# Shaping a minibinder for a PadR family regulator

The target, a PadR family transcriptional regulator from a Candidatus Bathyarchaeota archaeon: MVKNFVYAFIRGLNKPIILWLLYIKPRSGYELMKEFTKLTGQKLKPGIVYPFLHHLEKGGFTVSKWIEKGKRKIKYYSLTKKGENLLDRIRNFFSMPIKELITDMLAEKGEIN

The starting minibinder, 90 residues long: SLEMFMLRLIEKLIKQDSKFAQKFGAFTLYEFKKFAREDGNKELEEKAEKVMQKVKKEHPELAALLNKYEEEDIDDDDEEVYDDIFFSVQ

Structure prediction before any mutation:
């Protein structure tokens, strides 16, 4: 029950976190899922990530590029200026005292740190 | 209790002058109430309902969203709803 509250809240942050990870550097869908789990302790499913990446690209928020690694090609995504502007509007929401409350909530539960 | 802390956090999000924070808070409140109902926790569901009614009274634009979510019985893993919230910021 307690887990369900925190899970629902963190689920609402999936997409802001993906966008932030792409801001840091270009990443593949696999790398996004790996980094998301590392940061949040929660599994990010391919069925969430890849449709979202498709939506971002169709909306002009990302571009993608195939990069050769050995005998395979891996698709990497990077933010466009439009994607960076979208992140900036979302990031401002976290600049308020709510950021401190969220951090305290997660630390009180003991799941992060 | 952590449940009451979460309800207070939701209320603080909705008070922000940020459309993303308000819509995110509203959807989280809808999910919170739905989880309480599905767990059979009637006391918590009633507390969530009281917060819901206060939000609807104070924020008519969020009332329309909340009514839509409840009427359509939106699934809590529906990425389309999260996309609507995420991309609706100006």
């Amino acid at each position: 029950m307690v887990k369900n509250f925190v899970y629902a809240f963190i689920r609402g942050l999936n997409k802001p976190i993906i966008l932030w990870l792409l801001y840091i550097k270009p990443r593949s869908g696999y790398e996004l899922m790996k980094e998301f789990t590392k940061l949040t302790g929660q599994k990010l499913k391919p069925g969430i990530v890849y449709p979202f990446l498709h939506h971002l690209e169709k909306g002009g928020f990302t571009v993608s590029k195939w990069i050769e690694k050995g005998k395979r090609k891996i698709k990497y995504y990077s933010l466009t200026k439009k994607g960076e502007n979208l992140l900036d509007r979302i990031r401002n929401f976290f600049s308020m005292p709510i950021k401190e409350l969220i951090t305290d909530m997660l630390a009180e539960k003991g799941e992060i740190n | 209790s952590l449940e009451m802390f979460m309800l207070r956090l939701i209320e603080k999000l909705i008070k922000q002058d940020s459309k993303f924070a308000q819509k995110f808070g509203a959807f989280t409140l809808y999910e919170f109430k739905k989880f309480a109902r599905e767990d059979g926790n009637k006391e918590l569901e009633e507390k969530a309902e009281k917060v819901m009614q206060k939000v609807k009274k104070e924020h008519p634009e969020l009332a329309a969203l909340l009514n839509k979510y409840e009427e359509e019985d939106i699934d809590d893993d529906d990425e389309e709803v999260y996309d609507d919230i995420f991309f609706s910021v100006q």

The site is largely helical. Binder helices 1 and 2 meet a hydrophobic surface that includes target F5, F9, F93 and L101, while helix 5 lies against target K15, P16 and F52. Every structure and outcome here is computed, and none is measured. Each step alters the best design so far, called the reference.

## Helix 2 and the binder's tail

With F35->Y, is predicted binding tightened or loosened? Seemingly neither, so the reference stays. This helix 2 ring trades target N4 for target F5, and the added hydroxyl appears to be tolerated.

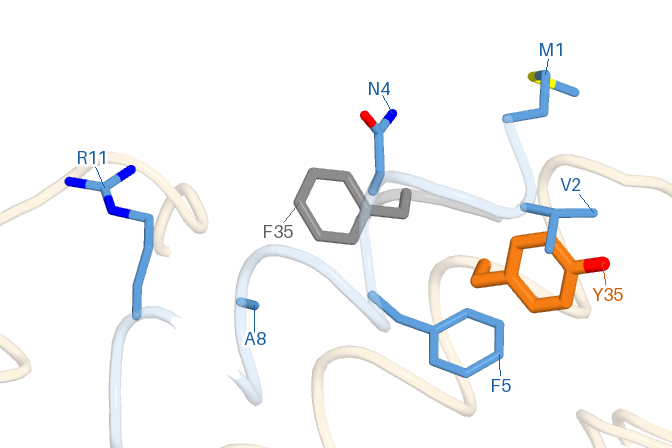
F35->Y near target N4 and F5, with the old side chain gray, the new one orange and target residues blue. Here and below, any dashes link polar atoms that lie close in one sampled model; the text follows the consensus of the predictions, so the two can differ.

Does F87->N/V89->P render the binder less effective? Yes, far less, by prediction. In the reference, F87 rests against target F52 and H55, and V89 grazes target L86, R89 and I90. The variant cannot be placed reliably. Losing a ring could be responsible, as could putting proline into helix 5.

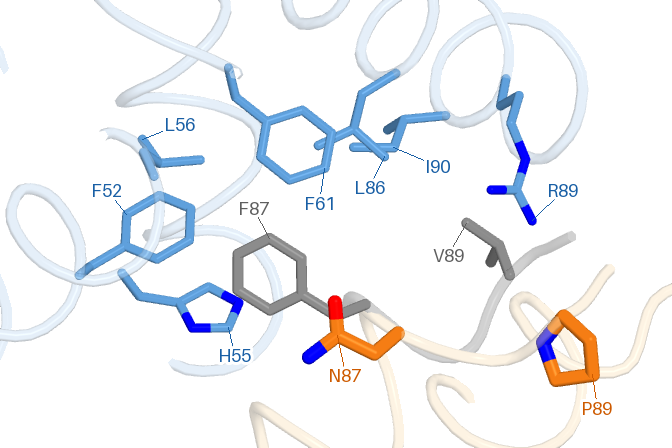
F87->N/V89->P among target F52, H55, L86 and I90.

What does F20->Y/Q90->L do to predicted affinity? It raises it greatly, and the pair enters the reference. Y20 keeps the contact with target F93 and adds F94. Where Q90 only brushed target R89, L90 settles against target F61 and L86, natural partners for a hydrophobic side chain. This step alone cannot divide the credit.

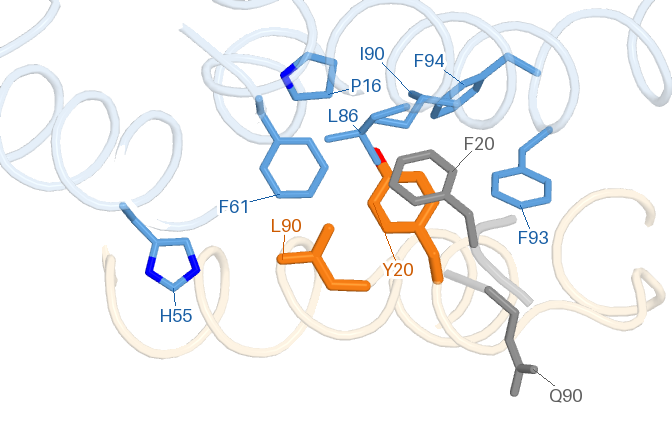
F20->Y/Q90->L with target F61, L86, F93 and F94.

Would you expect Y20->F to leave the target more firmly bound? It is less firmly bound in the model, so Y20 stays. Phenylalanine still meets target F93 and F94, and adds I90, but helix 2 loses contacts with target M1. The hydroxyl seems to matter, perhaps through how it seats the helix.

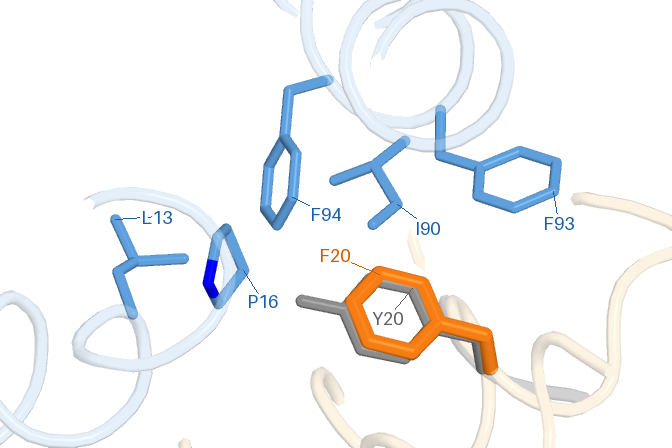
Y20->F beside target I90, F93 and F94.

With Y20->E/F32->N, is binding tightened or loosened? Greatly loosened, by the look of the prediction. The reference sets Y20 against target F93 and F94, and F32 against target M1 and F5. No dependable arrangement emerges for the variant, plausibly because polar groups suit these oily patches poorly.

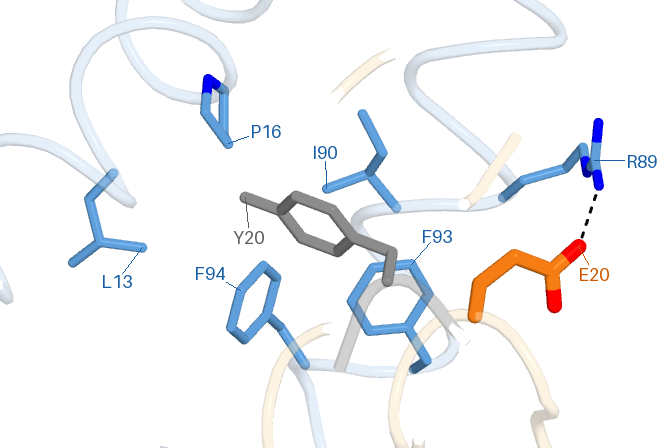
Y20->E near target F93 and F94.

Does T28->Q make the binder less effective? No, it is predicted to be more effective, and Q28 is carried forward. Threonine touched target F5 and F9; glutamine lies against F9 and hydrogen-bonds to its backbone. The gain need not come from that bond, since removing threonine's beta branch may simply suit helix 2.

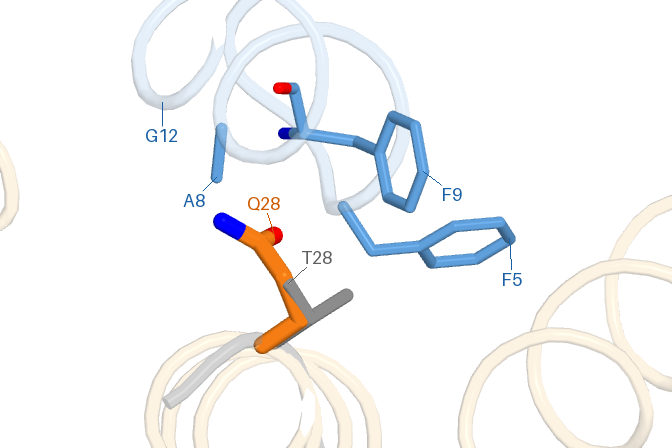
T28->Q beside target F5 and F9.

What does Y20->L/E79->Y do to affinity? It sharply reduces it, in the model. L20 keeps target F93 but loses F94. E79 had a salt bridge to target R11 and touched I48, whereas Y79 finds no lasting partner. Either loss could matter.

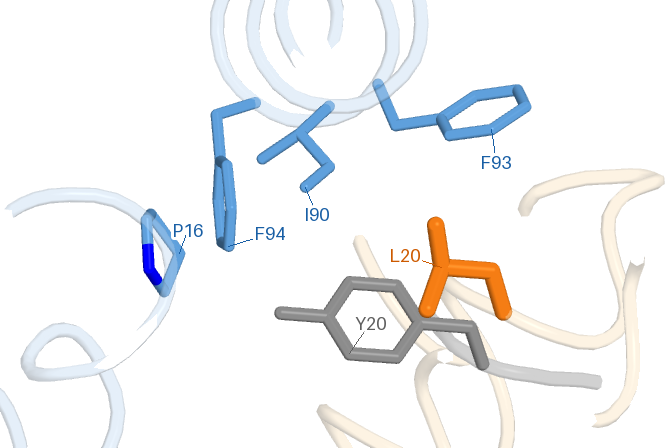
Y20->L with target F93 and F94.

Do you think L90->I holds the target more firmly than the reference does? No, the predicted hold is weaker. Isoleucine retains target F61 and L86, and even adds a backbone hydrogen bond with target R89, but the binder shifts and helix 1 contacts rearrange. Branching nearer the backbone may fit this spot less well.

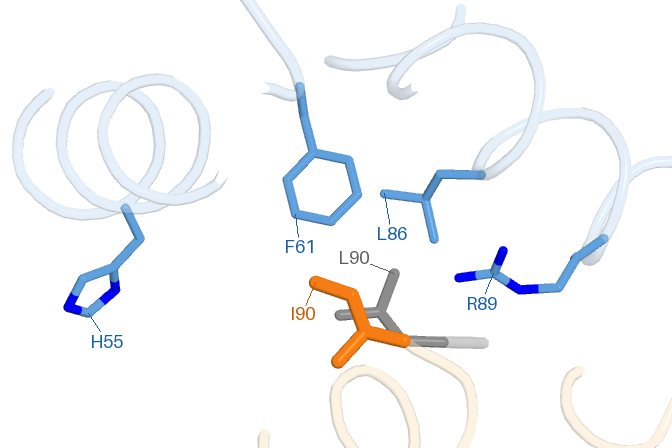
L90->I among target F61, L86 and R89.

## Helix 1 and its neighbor

With R8->L, is modelled binding tightened or loosened? Seemingly neither, and R8 stays. Leucine preserves the contact with target L101 while giving up the salt bridge to target E108, which suggests that this charge pair adds little.

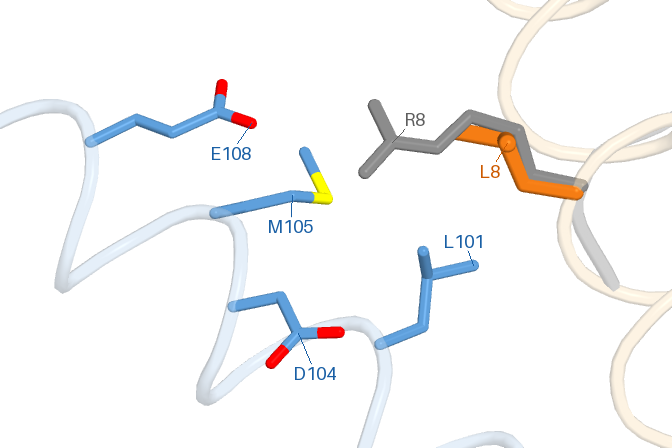
R8->L near target L101 and E108.

Does R8->K/Q28->S render the binder less effective? No, about equally effective by prediction, so the reference stands. K8 touches target L101 without bridging to E108. S28 meets target F5 and F9 without glutamine's hydrogen bond. That bond thus looks dispensable, and serine, like glutamine, has no beta branch.

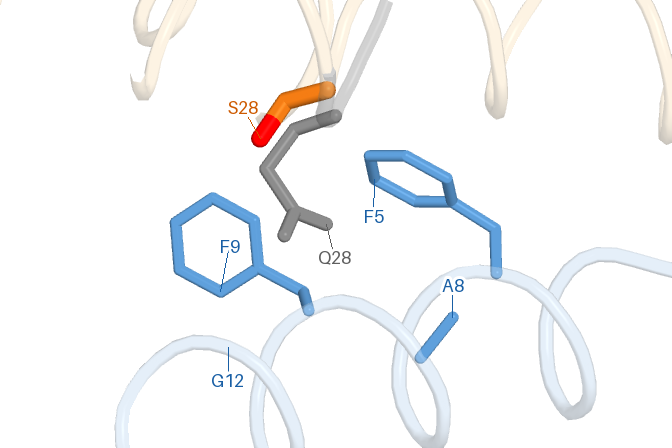
Q28->S beside target F5 and F9.

## Around target F93 and P16

What does S18->R/F86->V do to expected affinity? It reduces it greatly. Binder position 18 moves from target F93 to N92. F86 spanned target K15, P16, L19, F52 and I90, whereas valine reaches only target L86. An underfilled pocket is a likely cause, though the arginine may share the blame.

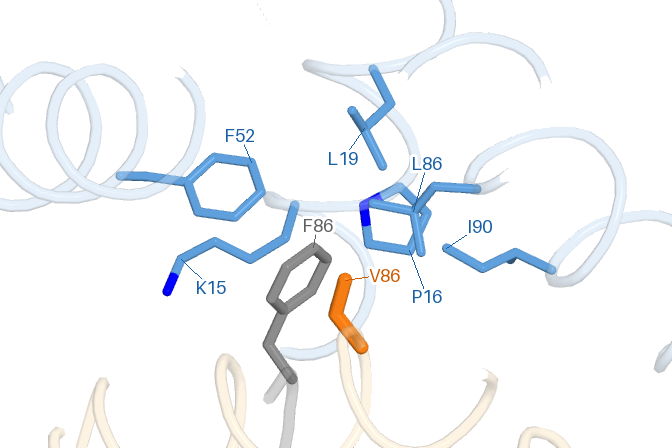
F86->V among target K15, P16, F52 and L86.

Might Q16->V/Y20->M leave the target more firmly bound? No, far less firmly, the prediction says. In the reference, Q16 touches target F93 and P97 and hydrogen-bonds to the F93 backbone, while Y20 meets target F93 and F94. Valine's side chain cannot make that bond and methionine has no ring, but without a trustworthy placement these remain possible explanations.

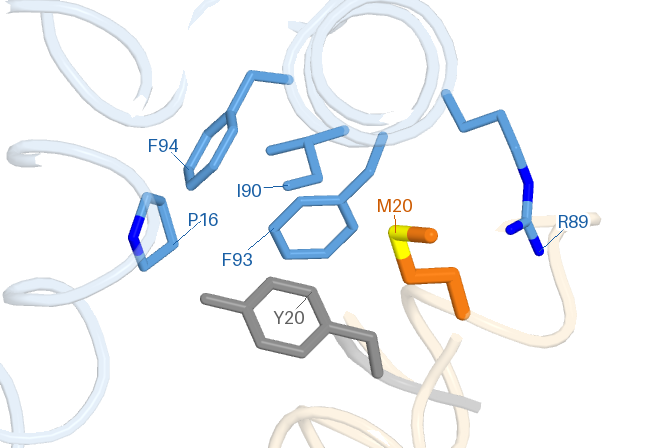
Y20->M near target I90, F93 and F94.

## Toward the target's amino terminus

With I10->L/E31->L, is binding tightened or loosened? Tightened, by the look of the model, and both changes join the reference. I10 had no stable partner, while L10 reaches target F5. E31 lay against target A8, while L31 only skims F5 and A8. Better hydrophobic cover for target F5 may explain the gain, though neither change is tested alone.

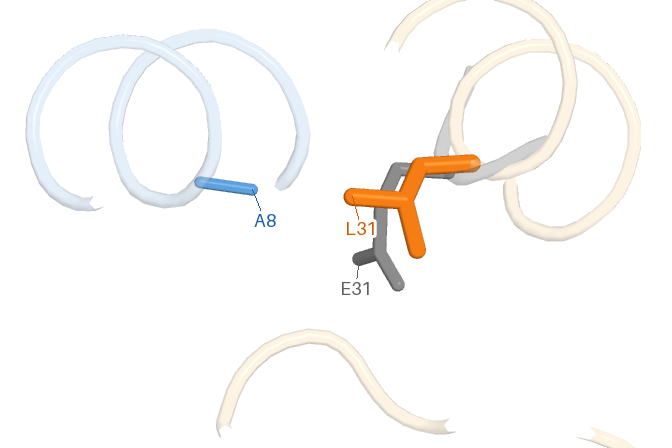
E31->L beside target A8.

Does N41->D make the binder less effective? No, predicted binding is about equal, and N41 is kept. Neither side chain at this loop position makes sustained contact with the target, so the new charge probably has little to act on.

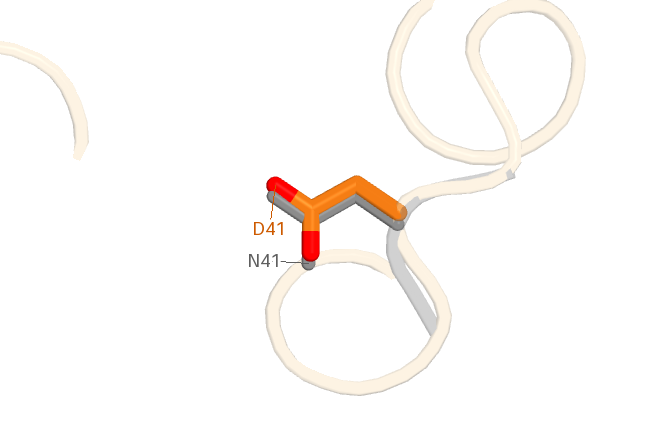
N41->D, with no target residue close enough to draw.

## The binder's loops and aromatic contacts

What does Q16->K/L90->V do to computed affinity? It reduces it. K16 remains against target F93 and P97 but lacks the backbone hydrogen bond. The shorter V90 keeps target F61 and loses L86. Each change removes an interaction, and their costs cannot be separated.

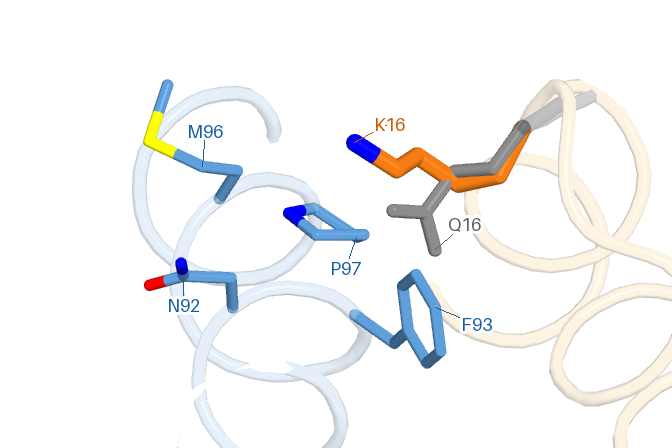
Q16->K near target F93 and P97.

Would F86->I hold the target more firmly than the reference does? No, less firmly, by prediction. Isoleucine keeps target K15 and P16 and picks up L86, but lets go of L19, F52 and I90. As with valine, hydrophobicity seems insufficient without the ring's reach.

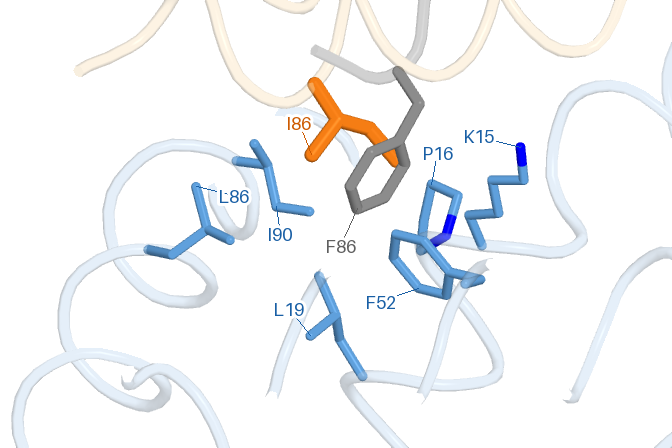
F86->I among target P16, L19, F52 and I90.

With D39->N, is predicted binding tightened or loosened? Seemingly neither, so D39 remains. Both residues, sitting in helix 2, touch target M1 and hydrogen-bond to its backbone. The negative charge appears unnecessary.

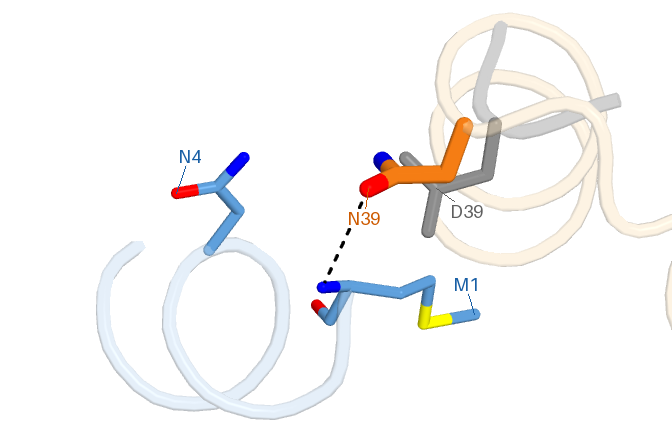
D39->N beside target M1 and N4.

Does Y20->I/L90->I render the binder less effective? Yes, far less in the model. Binder I20 leaves target F93 and F94 for target I90, while binder I90 keeps target L86 but loses F61. Binder F5 also parts from target L101 and M105. L90->I was already unfavorable alone, and losing the ring at position 20 probably adds to the cost.

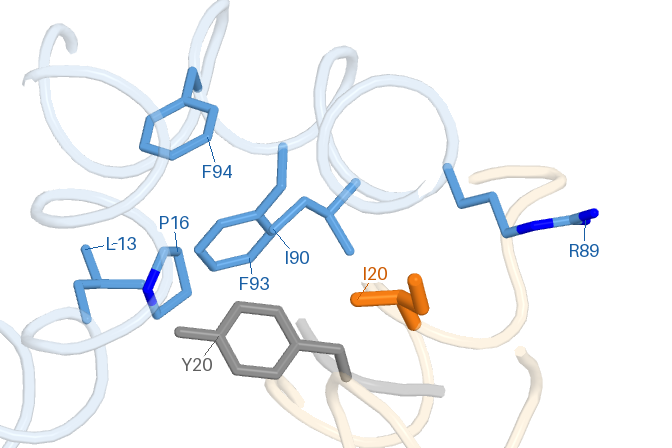
Y20->I with target I90, F93 and F94.

## The whole interface

The best design carries I10->L/F20->Y/T28->Q/E31->L/Q90->L, has a confidently modelled interface, and is predicted to bind far better than the start: SLEMFMLRLLEKLIKQDSKYAQKFGAFQLYLFKKFAREDGNKELEEKAEKVMQKVKKEHPELAALLNKYEEEDIDDDDEEVYDDIFFSVL

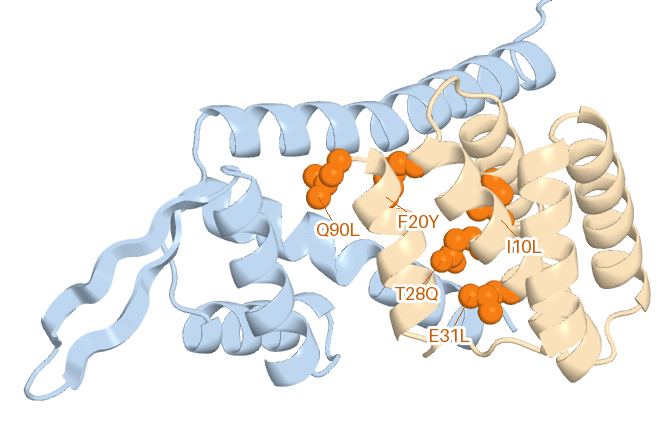
The final complex, with the target pale blue, the binder pale orange and side chains that differ from the start as orange spheres.

What, then, does this target want? The predictions favor aromatic rings at binder positions 20 and 86: tyrosine against target F93 and F94, and phenylalanine reaching across target P16, L19 and F52. They favor leucine at binder position 90, against target F61 and L86, and glutamine over threonine at 28, where serine may also serve. Leucines at 10 and 31, near target F5, help as a pair.

Binder positions 8, 35, 39 and 41 tolerate the substitutions tried. Binder Q16, S18, F32, E79, F87 and V89 are prudent to keep, although the evidence comes only from paired changes. The predictions argue against giving up the ring at 20 or placing beta-branched residues at 86 and 90, and, less certainly, against proline in helix 5 or polar replacements for the rings at 32 and 87.